Student: Here are the two sequences, target first and then the starting binder, a 92-residue minibinder.
Target, an immunity 53 family protein from Chitinophagaceae: MISWIEQWFFENCDGYWEHENSISIQTSDNPGWIVEIDLSNTQLQDLSIPYSVIEISDRDWIGYSVVNKKFTGVGDIFKLEKIIELFKTLVDKYTGFQ
Starting binder: SPMSPLERFLNRLDRADIMLARLPADVSDEDFDRQEDAAVEILKAAADALSLEEVRVARRLVEGAGDSEYALDLLDIIEDYVAERDARRAAQ

Folding the sequences together gives this model.
Amino acid sequence: MISWIEQWFFENCDGYWEHENSISIQTSDNPGWIVEIDLSNTQLQDLSIPYSVIEISDRDWIGYSVVNKKFTGVGDIFKLEKIIELFKTLVDKYTGFQ
Amino acid sequence: SPMSPLERFLNRLDRADIMLARLPADVSDEDFDRQEDAAVEILKAAADALSLEEVRVARRLVEGAGDSEYALDLLDIIEDYVAERDARRAAQ
């Protein structure tokens, strides 16, 4: 997943986009991960997905939304890679990137 | 180790608060309401395992913590949902 997100970011770089668009990874006090990806001027910029969560247990859960040109993924402390994989699923579904 | 239904509800409430707090600052009222509605449906499912008294305990815990942006607003909706559920059951 790390190599994939690196390649996705590379493919969007054009000398302008990367100065205004970011990928942010933060810890939450729940505890877990918050992954935010700016979608402005990408093929995903018009995507709108309401908040959803899959919760198998208190320590096994993942949720996300896509709102106003922003992907927000959240999950438990073992979900960082799974959140990036979820984002990859959206890219695969709504774009030609592979 | 198993968590109580109340602990599980509180975790879902905190997760919903985090998600709503991370929405873009310029989100439209309409888009915000859609995200809030989605969060509310998740919370209703978790609240089906709670009594009204347990929802009121959850409110007191959130008030005591004092660090939520949206959790009390969500709890207003959930308390009404549970009260209506209980009223319908009592009328049957």
Where on the target does the binder sit?

Tutor: It sits on a face built mostly from strands. Target residues Ile34, Tyr51, Val53, Trp61, Tyr64, Val67 and Val74 offer nonpolar or aromatic surface there, while Glu36, Glu55, Asp58 and Lys70 add charge. Loops carrying Asn30, Pro50 and Asn68 lie around it. The binder covers this face with helix 1, helix 2 and the loop between them. All of this is modelled: the structures are computed, and every outcome below is a predicted change in binding, not a measured one. Whether any of these designs really binds is unknown.

Student: Start with helix 1. What happens with Ile18 to Gln?

Tutor: This replacement is expected to hurt, so the reference stays as it is. In the reference, Ile18 packs against the target's Ile34, one nonpolar side chain on another. Gln is polar, which probably suits that neighbor less well. The mutant has no reliably modelled placement, so its own contacts can't be read.

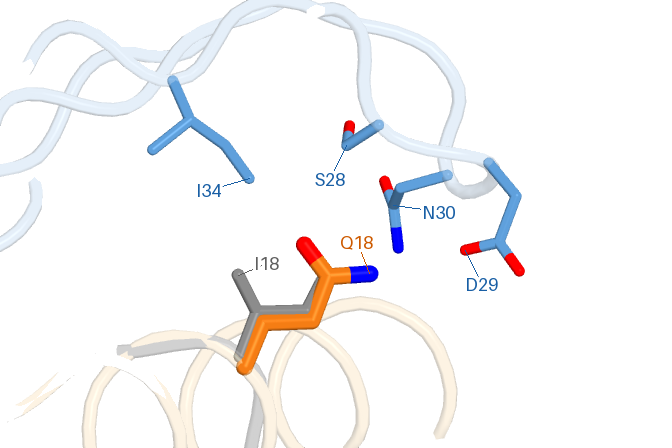
Ile18 to Gln, laid onto the earlier design's pose: the old side chain is gray, the new one orange, and the target's Ser28, Asp29, Asn30 and Ile34 are blue. Dashes in these pictures mark polar contacts in a single prediction; a bond that most other predictions lack is treated as absent in the text.

Student: And Gln35 to Asp, in helix 2?

Tutor: It is strongly disfavored by the calculation and is not kept. Gln35 packs on the target's Pro50 and Val67, and its side chain hydrogen-bonds to the backbone of Tyr51. Asp is shorter and negatively charged, so it may not replace both roles. The model is too unsure of this mutant's pose to show what it touches instead.

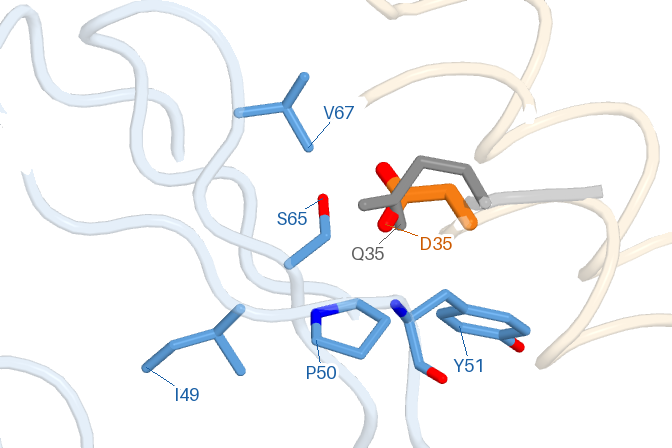
Gln35 to Asp, laid onto the earlier design's pose, with the target's Ile49, Pro50, Tyr51, Ser65 and Val67.

Student: Back in helix 1, what does Met19 to Ser do?

Tutor: It is predicted to diminish binding by a large margin, and the reference is unchanged. Met19 is a long, nonpolar side chain that touches the target's Tyr51, Tyr64, Thr72 and Val74. Ser is small and polar, so much of that packing is probably lost, although no dependable pose exists to confirm it.

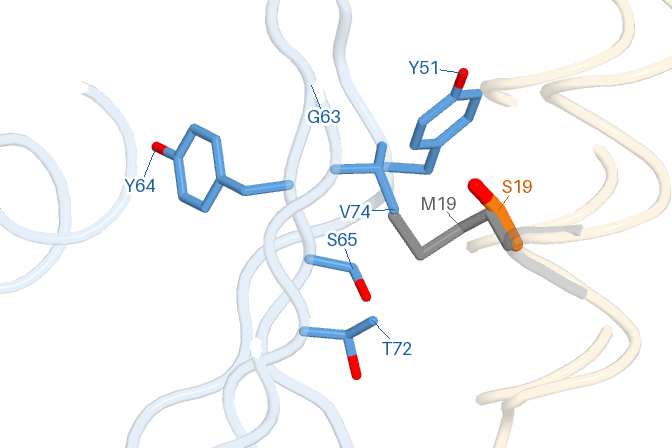
Met19 to Ser, laid onto the earlier design's pose, with the target's Tyr51, Gly63, Tyr64, Ser65, Thr72 and Val74.

Student: Ala39 in helix 2 is small. What about Ala39 to Leu?

Tutor: The calculation expects this to hurt badly, so Ala39 remains. Ala39 already packs on the target's Tyr51. Leu is nonpolar too, so the likelier problem is its extra bulk. That is only an inference, since the mutant's position against the target isn't modelled with confidence.

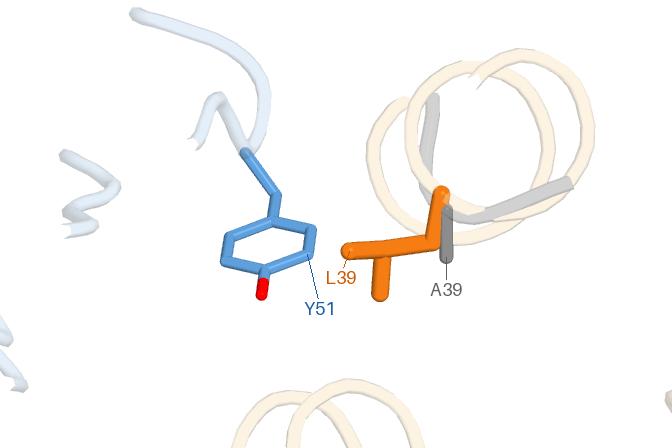
Ala39 to Leu, laid onto the earlier design's pose, with the target's Tyr51.

Student: Ala16, in helix 1, is another small one. How does Ala16 to Gln fare?

Tutor: It is disfavored, though less severely than the Leu replacement, and it is dropped. Ala16 only grazes the target's Tyr51, so little direct contact is at stake. Gln is larger and polar, and either property could be unwelcome here. With the mutant's pose uncertain, the contacts don't settle which.

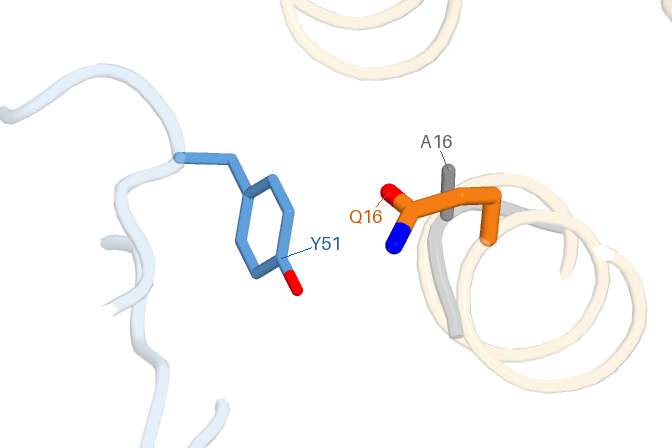
Ala16 to Gln, with the target's Tyr51.

Student: Asp14 in helix 1 lies near the target's Asp29, which has the same charge. What does Asp14 to Gly do?

Tutor: Binding is predicted to drop sharply, and Asp14 stays. Besides sitting near Asp29, Asp14 hydrogen-bonds to the target's Asn30. Gly has no side chain with which to make that bond, a plausible part of the loss. No trustworthy pose is available for the mutant.

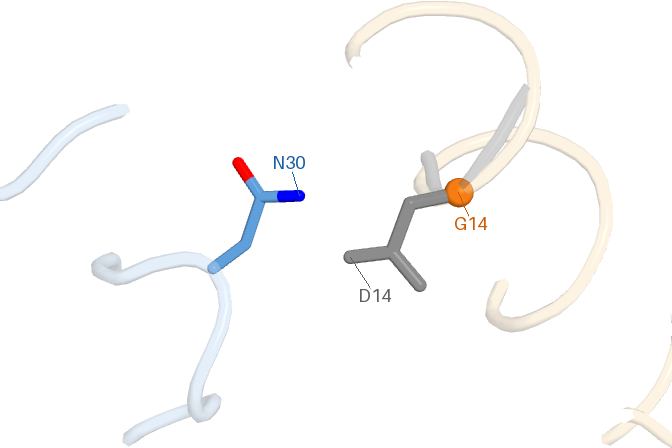
Asp14 to Gly, laid onto the earlier design's pose, with the target's Asn30.

Student: Now one in a loop: Ala49 to Pro.

Tutor: This replacement is expected to help, and the mutant becomes the new reference. Residue 49 has no steady contact with the target before or after, so any benefit must be indirect. Pro restricts a backbone, which may steady the loop, but the contacts don't prove it. Elsewhere, Arg8 gains a salt bridge with the target's Asp58, Asn11 a hydrogen bond to Asn30, and Met19 packing on Ser65, while Leu23 loses its packing on Val67.

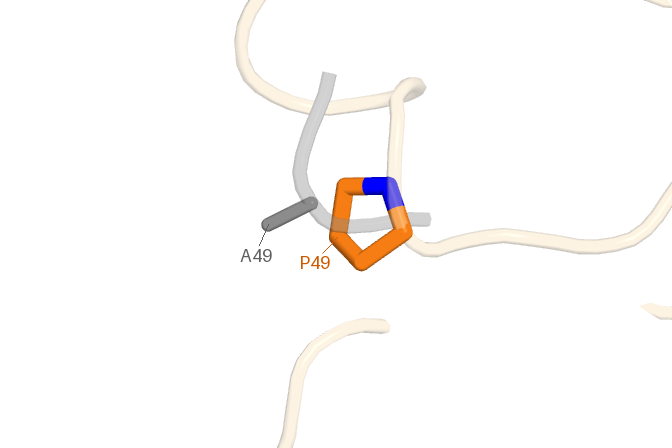
Ala49 to Pro, with no target residue close enough to be drawn.

Student: With that as the reference, what about Gln35 to Leu?

Tutor: It is predicted to weaken binding greatly, so Gln35 is kept. Leu could in principle pack on the target's Pro50 and Val67, but its side chain cannot hydrogen-bond to the backbone of Tyr51 as Gln35 does. That missing polar contact may matter. The mutant's own contacts remain unresolved.

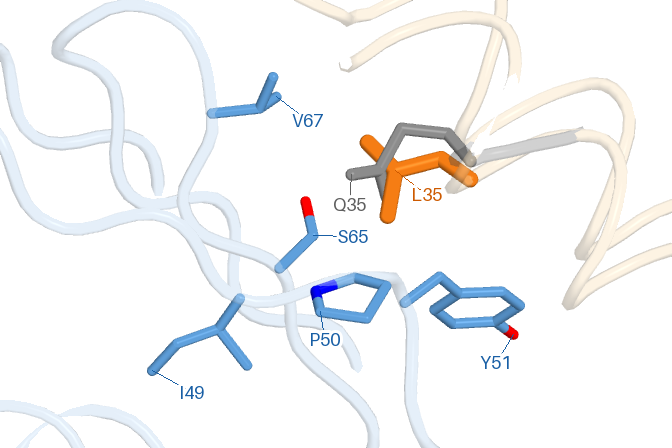
Gln35 to Leu, laid onto the earlier design's pose, with the target's Ile49, Pro50, Tyr51, Ser65 and Val67.

Student: Can position 14 take a polar residue without the charge, as in Asp14 to Thr?

Tutor: The calculation says no, with a large predicted loss, and the reference stands. Thr can hydrogen-bond, so polarity alone doesn't seem to replace what Asp14 offers beside the target's Asn30. The acid's charge may contribute, but the model places this mutant too uncertainly to tell.

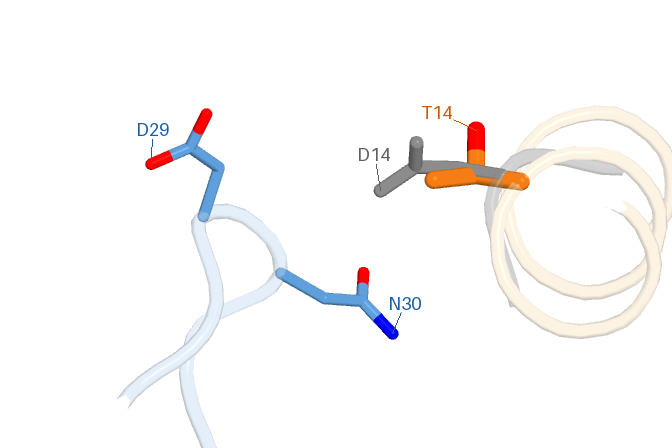
Asp14 to Thr, with the target's Asp29 and Asn30.

Student: And the smaller Asp14 to Ser?

Tutor: That is expected to hurt just as seriously, and it is not carried forward. This time there is a pose to read: Ser14 merely brushes the target's Asn30, where Asp14 hydrogen-bonds to it. Asn11 also loses its hydrogen bond to Asn30, and Arg15 loses the one to the backbone of Asp58. Leu23 regains packing on Val67, which evidently doesn't compensate. The shorter, uncharged side chain probably holds this edge less well.

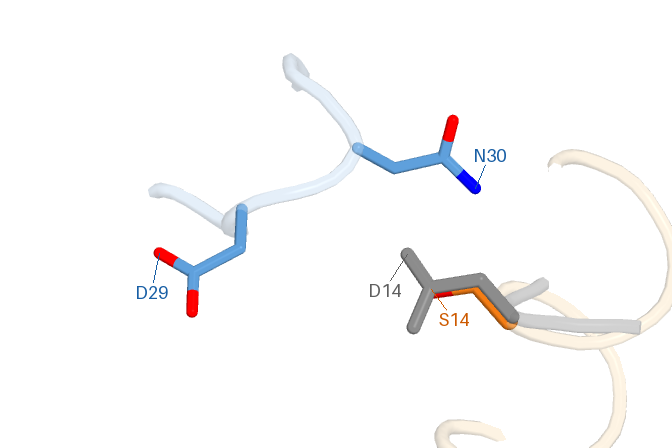
Asp14 to Ser, with the target's Asp29 and Asn30.

Student: Arg15, next along helix 1, has many polar contacts. What does Arg15 to Phe do?

Tutor: It is predicted to boost binding by a large margin, and it becomes the reference. Arg15 hydrogen-bonds to the target's Asn30 and to the backbone of Asp58, forms a salt bridge with Glu55 and packs on Trp61. Phe15 gives up the polar links and packs on Asn30, Trp61, Val74 and Gly75. An aromatic side chain probably suits the surface around Trp61 and Val74.

Neighbors shift as well. Arg8 gains a salt bridge with Glu55, Asn11 trades its hydrogen bond to Asn30 for one to Trp61, and Arg12 now packs on Trp61. Asp14 is no longer close to Asp29, and Arg34 loses a hydrogen bond to Ser48.

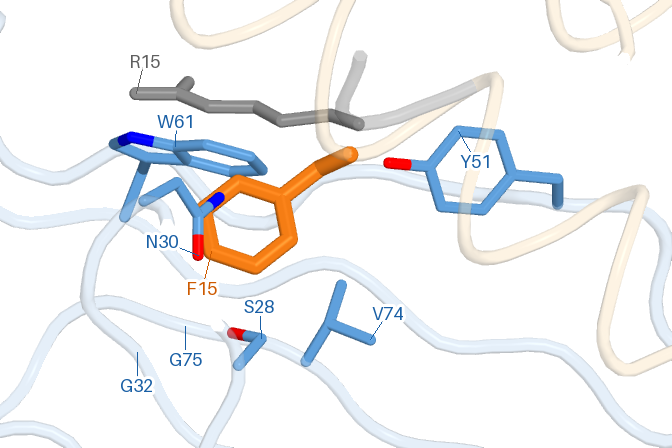
Arg15 to Phe, with the target's Ser28, Asn30, Gly32, Tyr51, Trp61, Val74 and Gly75.

Student: Would a second Phe work nearby, as in Arg12 to Phe?

Tutor: It is predicted to make almost no difference, so the reference keeps Arg12. Arg12 forms a salt bridge with the target's Glu55 and packs on Trp61. Phe12 loses the salt bridge but packs on Val53 and Trp61, and Ala39 picks up packing on Tyr51. Asp14 loses its hydrogen bond to Asn30. Charge pairing and nonpolar packing seem to trade off about evenly here.

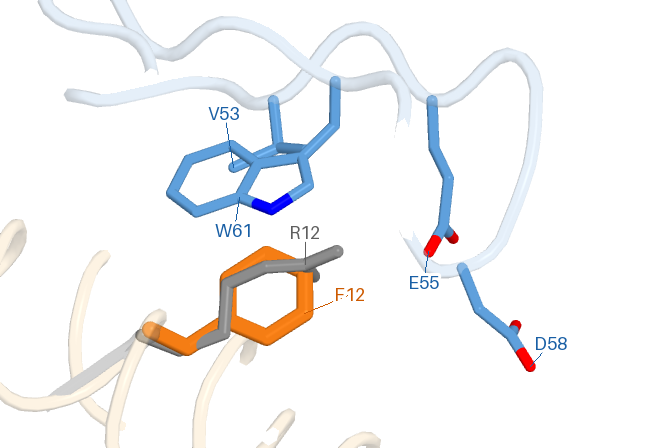
Arg12 to Phe, with the target's Val53, Glu55, Asp58 and Trp61.

Student: Test the new residue at 15, then: Phe15 to Ser.

Tutor: This one is disfavored, and Phe15 remains. Ser15 hydrogen-bonds to the target's Asn30 and still packs on Trp61, but the contacts with Val74 and Gly75 are gone. A small polar side chain likely covers too little of this surface.

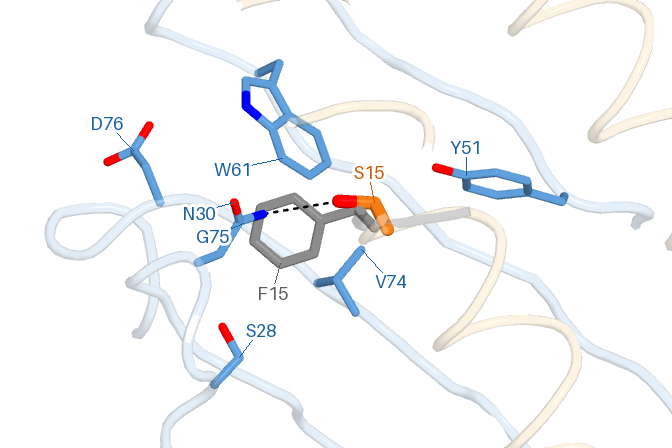
Phe15 to Ser, with the target's Ser28, Asn30, Tyr51, Trp61, Val74, Gly75 and Asp76.

Student: What about Gln35 to Pro?

Tutor: Predicted binding falls steeply, and the replacement is rejected. Pro35 has only marginal contact with the target's Tyr51 and Val67, whereas Gln35 packs on Pro50 and Val67 and hydrogen-bonds to the backbone of Tyr51. Pro lacks the side-chain amide needed for that bond, and it also tends to disrupt a helix.

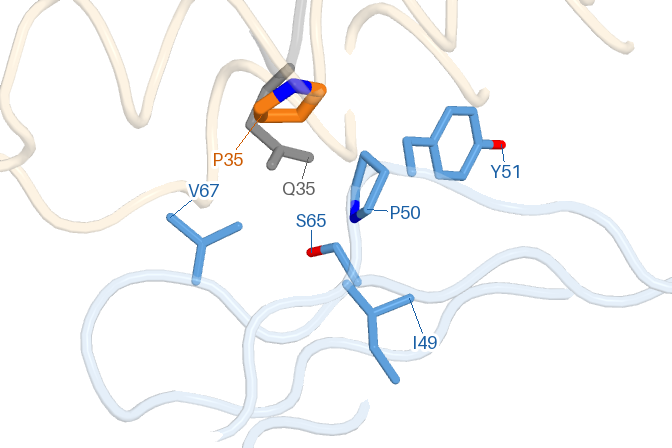
Gln35 to Pro, with the target's Ile49, Pro50, Tyr51, Ser65 and Val67.

Student: Pro24 sits in the loop after helix 1. How about Pro24 to Ile?

Tutor: It is expected to hurt a great deal, so Pro24 stays. Pro24 packs on the target's Asn68 and Lys70. Ile is also nonpolar, so loss of greasiness isn't the explanation; Pro's rigidity may be what counts. Without a confident pose for the mutant, the cause stays open.

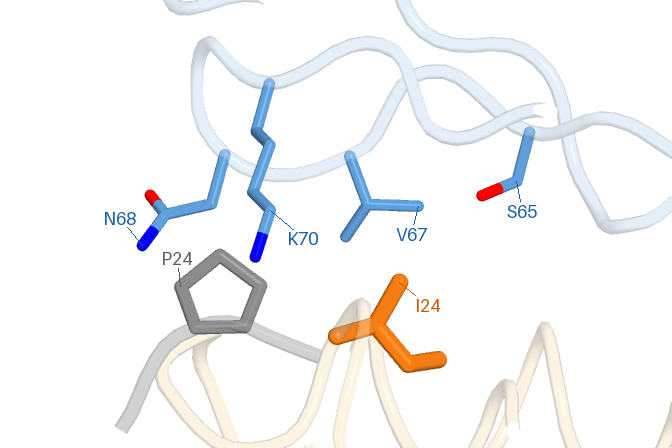
Pro24 to Ile, laid onto the earlier design's pose, with the target's Ser65, Val67, Asn68 and Lys70.

Student: And Ala38 to Lys, in helix 2?

Tutor: The calculation strongly disfavors it, and the reference holds. Oddly, contacts increase: Ala38 packs on the target's Tyr51, while Lys38 packs on both Pro50 and Tyr51, and Ala39 gains packing on Tyr51. More contact is not always better. A long, charged side chain may fit poorly against this largely nonpolar patch.

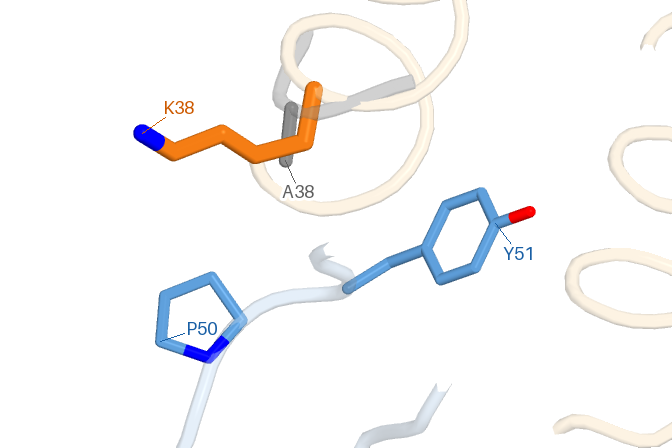
Ala38 to Lys, with the target's Pro50 and Tyr51.

Student: Val27 is in the loop leading to helix 2. What does Val27 to Ala do?

Tutor: It is favored by the calculation and becomes the reference. Val27 touches the target's Val67 and Asn68 only lightly, and Ala27 just skims Asn68. The clearer change is at Gln35, which now packs on Tyr51 and hydrogen-bonds to Ser65, while giving up packing on Pro50 and Val67. Asp14 loses its hydrogen bond to Asn30. The smaller side chain may let the neighborhood resettle, though the contacts don't establish that.

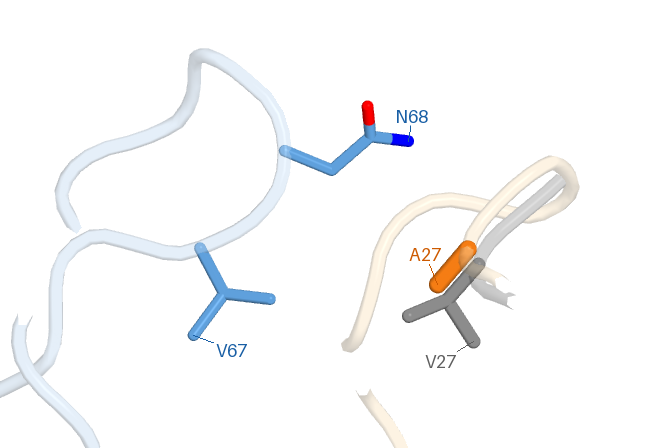
Val27 to Ala, with the target's Val67 and Asn68.

Student: Which design is the overall best?

Tutor: It is this latest reference, which combines Ala49 to Pro, Arg15 to Phe and Val27 to Ala. It is predicted to bind far better than the starting design, and its interface is modelled with confidence.
Final binder: SPMSPLERFLNRLDFADIMLARLPADASDEDFDRQEDAAVEILKAAADPLSLEEVRVARRLVEGAGDSEYALDLLDIIEDYVAERDARRAAQ

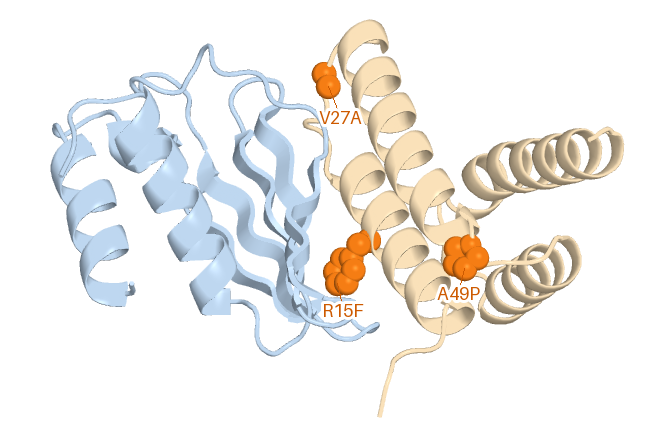
The whole final complex, with the target pale blue, the binder pale orange, and the side chains that differ from the start shown as orange spheres.

Student: So what does this target want from a binder?

Tutor: The predictions favor a nonpolar core on helix 1. Position 15 does best with an aromatic residue facing Trp61 and Val74; Phe outranks both Arg and Ser there. Position 19 wants a long nonpolar side chain such as Met among Tyr51, Tyr64 and Val74, and position 18 prefers Ile to Gln against Ile34.

Around that core, polar residues need to be specific. At 35, Gln is preferred over Asp, Leu and Pro, consistent with its bond to the backbone of Tyr51. At 14, Asp outranks Gly, Thr and Ser near Asn30. The reason is less certain, because the best design keeps Asp14 packed on Asn30 without that hydrogen bond. Position 12 is more tolerant: Arg and Phe come out about equal. Arg8 and Arg22 also form salt bridges with target acids in the final model, but no replacement tests them.

Where helix 2 meets Tyr51, small residues are favored: avoid Leu at 39 and Lys at 38. Position 16 likewise prefers Ala to Gln. In the loops, keep Pro24 beside Asn68 and Lys70, and prefer Ala at 27 and Pro at 49, though the contacts explain those two gains only loosely.